Biochemist: The target is a bacterial cupin type-2 domain-containing protein: MSDYTIKRLEDVEDVLGDYPGEMRMMTSDLGAEQVAFTYRRMPQHTGGKGSYGHRHKEQEEIYFVASGRLQFKLGDDIVELERGAALRVPPETWRSVWNDEPKDAELIIVSKRVEGGSREDAEYLENFWPE

The starting nanobody is: EVQLLESGGGEVQPGGSLRLSCAASGFTVSDSVMSWYRQAPGKQREWVSTIRISGRTSYAESVKGRFTISRDNAKNTLYLQMSSLRAEDTAVYYCAKRADVPIPIFSNPDELYYWGQGTLVTVKP

How does it sit?

Structural biologist: Numbering each chain sequentially, its CDR3 lies against target Met23, Met25, Tyr52 and His54, CDR2 meets target Asp14 and Asp18, and several side chains hydrogen-bond to target Glu13. All structures and outcomes here are computed predictions, with no laboratory measurement.

Biochemist: What does Ser35Glu + Ile105Gln do?

Structural biologist: Framework Ser35 hydrogen-bonds to target Glu13; CDR3's Ile105 rests against target Tyr52, His54 and Tyr124. The variant ranks far worse. No reliable pose emerges, so charge repulsion and lost hydrophobic packing are only guesses.

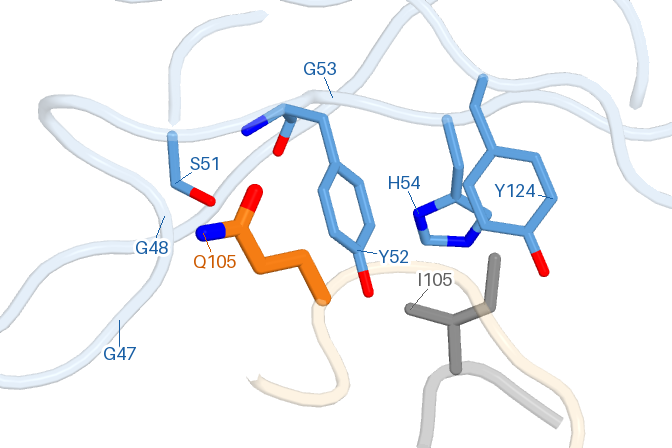
Ile105Gln overlaid on the earlier pose near target Tyr52, His54 and Tyr124, with the old side chain gray, the new orange and target residues blue. Here and below, any dashes link polar atoms that lie close in one sampled model; the description keeps to bonds found in a majority of the models.

Biochemist: And Pro104Trp + Ile105Arg?

Structural biologist: Pro104, preceding that isoleucine, touches target Met23. The ranking hardly changes. Tryptophan covers target Met23, Tyr52 and His54, perhaps compensating as arginine keeps only target His54 and Tyr124.

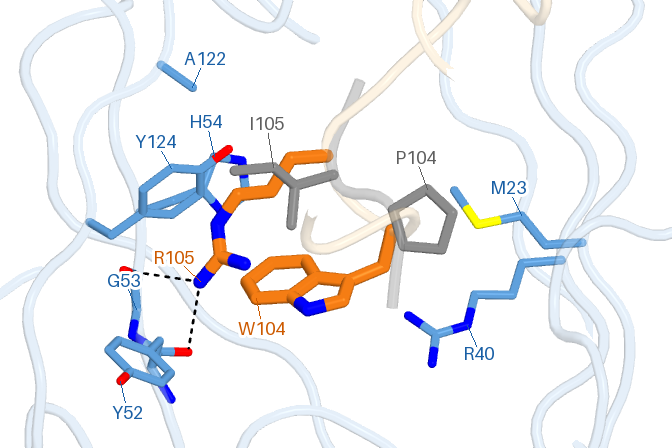
Pro104Trp + Ile105Arg beside target Met23, Tyr52, His54 and Tyr124.

Biochemist: What about Arg52Leu + Ser107Thr?

Structural biologist: CDR2's Arg52 salt-bridges target Asp14 and contacts target Gly17; in CDR3, Ser107's backbone bonds to target Thr27. This pair is predicted to improve binding and becomes the working design. Leucine still touches target Gly17, and threonine hydrogen-bonds to target Ser118. The salt bridge seems dispensable, though either substitution could explain the gain.

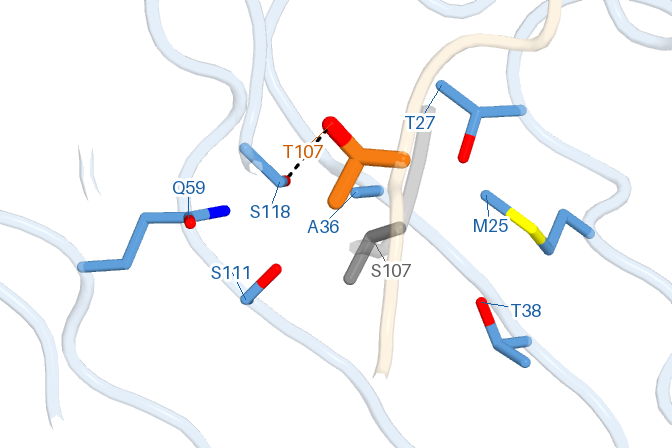
Ser107Thr among target Thr27, Ala36 and Ser118.

Biochemist: How does Pro104Gly + Tyr113Phe fare?

Structural biologist: Pro104 now touches target Tyr124, and CDR3's Tyr113 hydrogen-bonds to target Glu13. The calculation strongly disfavors this variant. Glycine only grazes target Arg40; phenylalanine touches target Glu13 without bonding. A looser loop or the missing hydroxyl could be responsible.

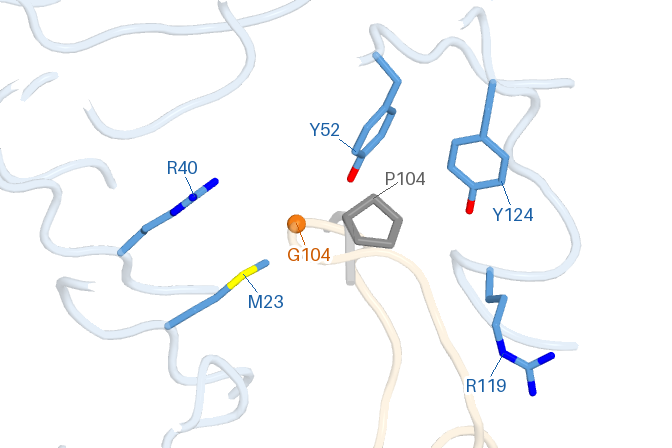
Pro104Gly near target Arg40 and Tyr124.

Biochemist: And Pro102Gly + Thr107Glu?

Structural biologist: In CDR3, Pro102 leans on target Tyr52 while Thr107 bonds to target Ser118. It ranks far lower. Glutamate gains a salt bridge to target Arg113, but the pose shifts and binder Ser35 and Tyr37 lose target Glu13, which may outweigh that gain.

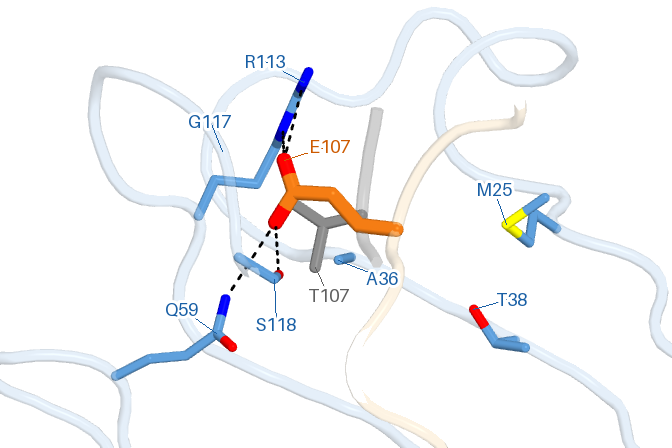
Thr107Glu among target Gln59, Arg113 and Ser118.

Biochemist: What happens with Pro104Asp + Ile105Phe?

Structural biologist: Pro104 contacts target Tyr124, while Ile105 now just brushes target Met23 and His54. The variant ranks higher and is carried forward. Aspartate salt-bridges target Arg40, and phenylalanine nestles among target Tyr52, His54, Ala122 and Tyr124. Charge pairing and aromatic packing may both contribute.

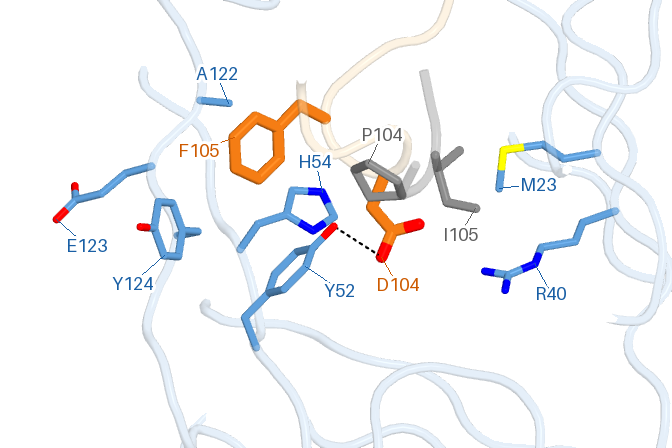
Pro104Asp + Ile105Phe near target Arg40, His54 and Tyr124, with the old binder overlaid on the new pose.

Biochemist: And Arg98Lys + Phe105Glu?

Structural biologist: CDR3's Arg98 salt-bridges target Glu13 and bonds to target Val15's backbone; Phe105 occupies that aromatic patch. The pair is predicted to impair binding. Lysine keeps only the backbone bond, and glutamate turns to target Arg40, apparently too little to replace the lost bridge and packing.

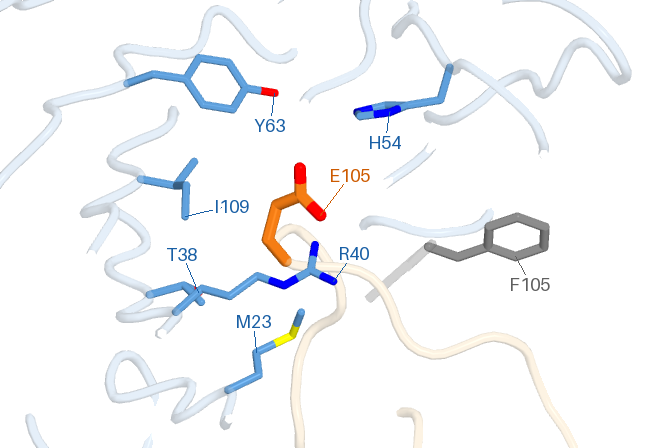
Phe105Glu near target Thr38, Arg40 and Ile109, with the old binder overlaid on the new pose.

Biochemist: What about Leu52Tyr + Arg56Lys?

Structural biologist: In CDR2, Leu52 touches target Gly17 and Arg56 salt-bridges target Asp18. Predicted binding is essentially unchanged. The new tyrosine hydrogen-bonds to target Asp14's backbone, possibly offsetting the bridge that lysine loses.

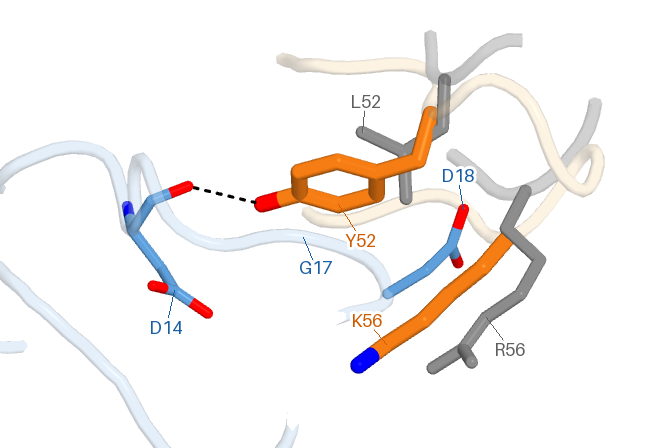
Leu52Tyr + Arg56Lys beside target Asp14, Gly17 and Asp18.

Biochemist: And Phe105Val + Thr107Ser?

Structural biologist: Phe105 sits in the aromatic patch; Thr107 now contacts target Thr27 and Ala36. This ranks about level with the working design. Valine retains target His54, Ala122 and Tyr124, and serine bonds to target Ser118, suggesting that a ring at 105 is optional.

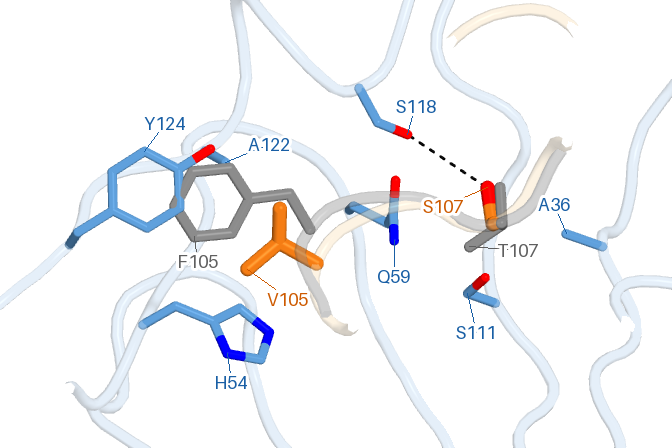
Phe105Val + Thr107Ser near target His54, Ser118 and Tyr124.

Biochemist: What does Thr50Arg + Pro109Trp do?

Structural biologist: CDR2's Thr50 hydrogen-bonds to target Glu13, and CDR3's Pro109 lies against target Met25. The variant ranks worse. Arginine salt-bridges target Glu13 and tryptophan reaches target Ser28 and Asp29, but leaves the methionine, while binder Ser54 loses target Asp18. The added bulk may disturb the fit.

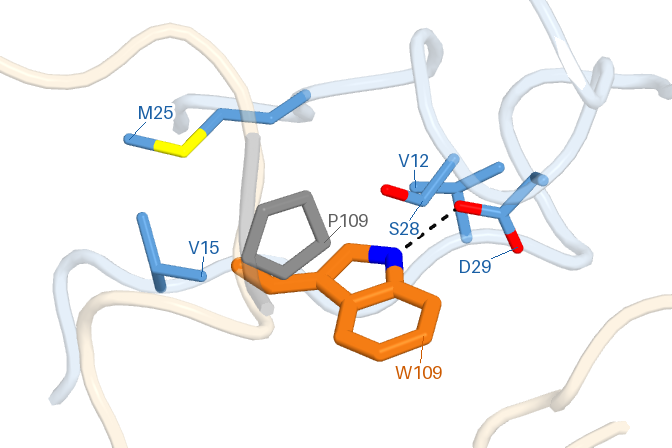
Pro109Trp near target Met25, Ser28 and Asp29.

Biochemist: And Ala99Leu + Asn108Asp?

Structural biologist: Both CDR3 residues make only glancing contacts, Ala99 with target Arg119, and Asn108 around target Ser28 and Arg113. The calculation favors this variant, making it the working design. Aspartate hydrogen-bonds to target Ser28 and salt-bridges target Arg113. Leucine remains peripheral, so aspartate is the likelier contributor, though no variant separates them.

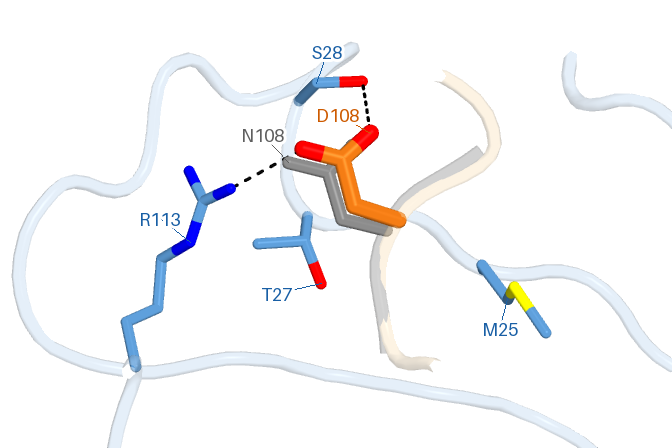
Asn108Asp beside target Ser28 and Arg113.

Biochemist: How about Leu52Gln + Tyr113Glu?

Structural biologist: Leu52 touches target Gly17; Tyr113 both lies against and bonds to target Glu13. The pair is predicted to impair binding greatly. Glutamine contacts target Gly17 and Asp18, but the new glutamate sits near target Glu13, probably repelling it.

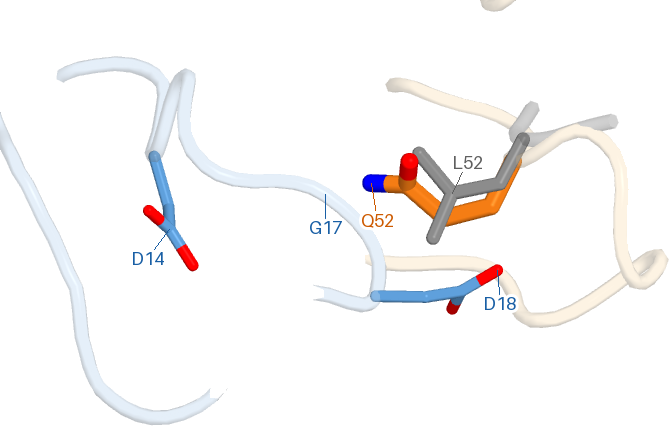
Leu52Gln beside target Gly17 and Asp18.

Biochemist: And Glu111Tyr + Tyr113Asp?

Structural biologist: CDR3's Glu111 bonds to the backbone of target Ser118 and Arg119, while Tyr113 holds target Glu13. This ranks much lower. The pose shifts, with tyrosine against target Arg119 and aspartate scarcely reaching it. Losing both sets of hydrogen bonds is a plausible cause.

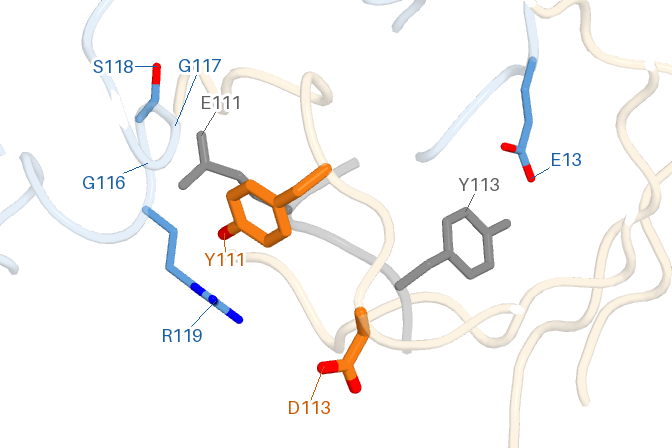
Glu111Tyr + Tyr113Asp with target Glu13, Ser118 and Arg119.

Biochemist: What about Ser54Thr + Tyr113Phe?

Structural biologist: CDR2's Ser54 hydrogen-bonds to target Asp18, as Tyr113 does to target Glu13. The variant is heavily disfavored by the calculation. Both bonds vanish. Every variant replacing Tyr113 falls sharply, which implicates its hydroxyl, although each carries another substitution.

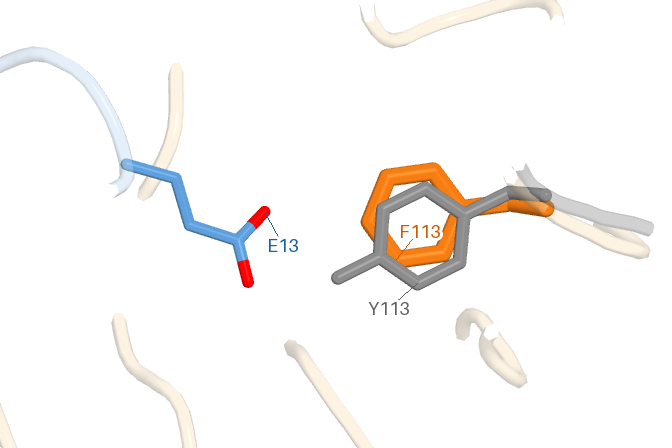
Tyr113Phe beside target Glu13.

Biochemist: And Thr107Met + Glu111His?

Structural biologist: Thr107 meets target Thr27 and Ala36; Glu111 grips the backbone of target Ser118 and Arg119. It ranks lower. Methionine adds contacts with target Thr38 and Ile109, but histidine keeps only target Gly17, so the lost bonds may matter more.

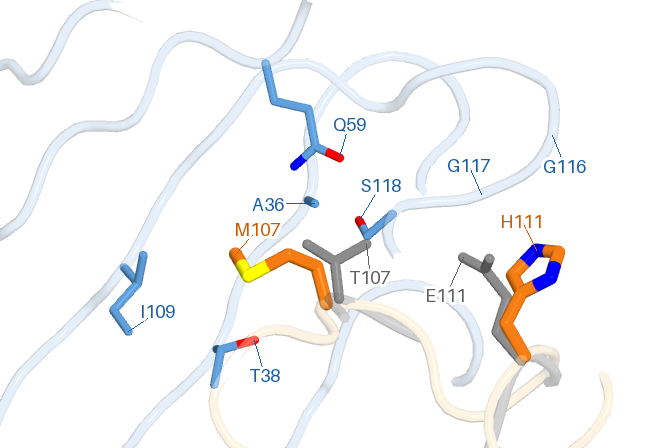
Thr107Met + Glu111His near target Ala36, Thr38, Ile109 and Gly117.

Biochemist: What does Ser54His + Asp104Leu do?

Structural biologist: Ser54 bonds to target Asp18, and Asp104 pairs with target Arg40. The ranking stays about the same. Histidine preserves the hydrogen bond, while leucine lies against target Met23 and Tyr52, perhaps trading charge pairing for hydrophobic contact.

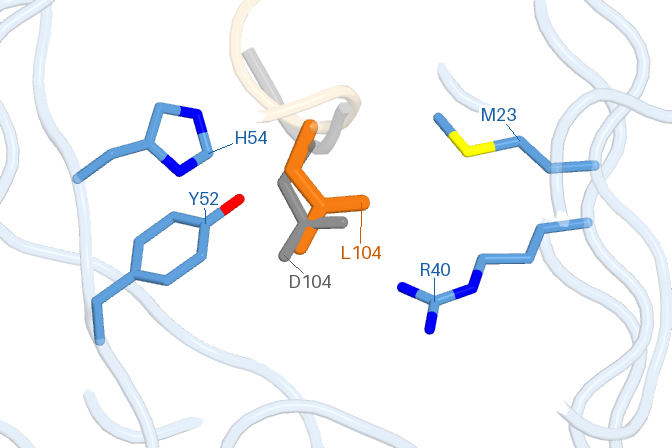
Asp104Leu among target Met23, Arg40 and Tyr52.

Biochemist: Which design ranks best overall?

Structural biologist: The one carrying Arg52Leu + Ala99Leu + Pro104Asp + Ile105Phe + Ser107Thr + Asn108Asp. It ranks far better than the start, with a confidently predicted interface: EVQLLESGGGEVQPGGSLRLSCAASGFTVSDSVMSWYRQAPGKQREWVSTILISGRTSYAESVKGRFTISRDNAKNTLYLQMSSLRAEDTAVYYCAKRLDVPIDFFTDPDELYYWGQGTLVTVKP

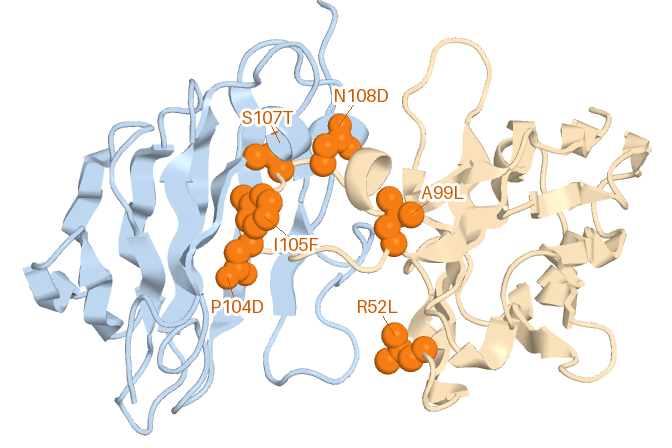
The final complex, target pale blue and binder pale orange, with side chains that differ from the start as orange spheres.

Biochemist: So what does this target want from a binder?

Structural biologist: The substitutions come in pairs, so individual roles are inferred. The predictions favor surrounding target Glu13 with hydrogen-bond donors: binder Tyr37, Thr50, Arg98 and especially Tyr113. They also favor acidic binder residues at 108, facing target Arg113, and at 111, facing the target backbone. Binder 104 suits aspartate against target Arg40 but tolerates leucine, and 105 suits a hydrophobic side chain against target His54 and Ala122. CDR2 is fairly permissive at 52 and 56.

The calculation disfavors variants that replace Tyr113, bring acids near target Glu13, put glycine at binder 102 or 104, or add bulk beyond Thr50, Thr107 or Pro109. A new salt bridge seems a poor bargain when established contacts are lost with it.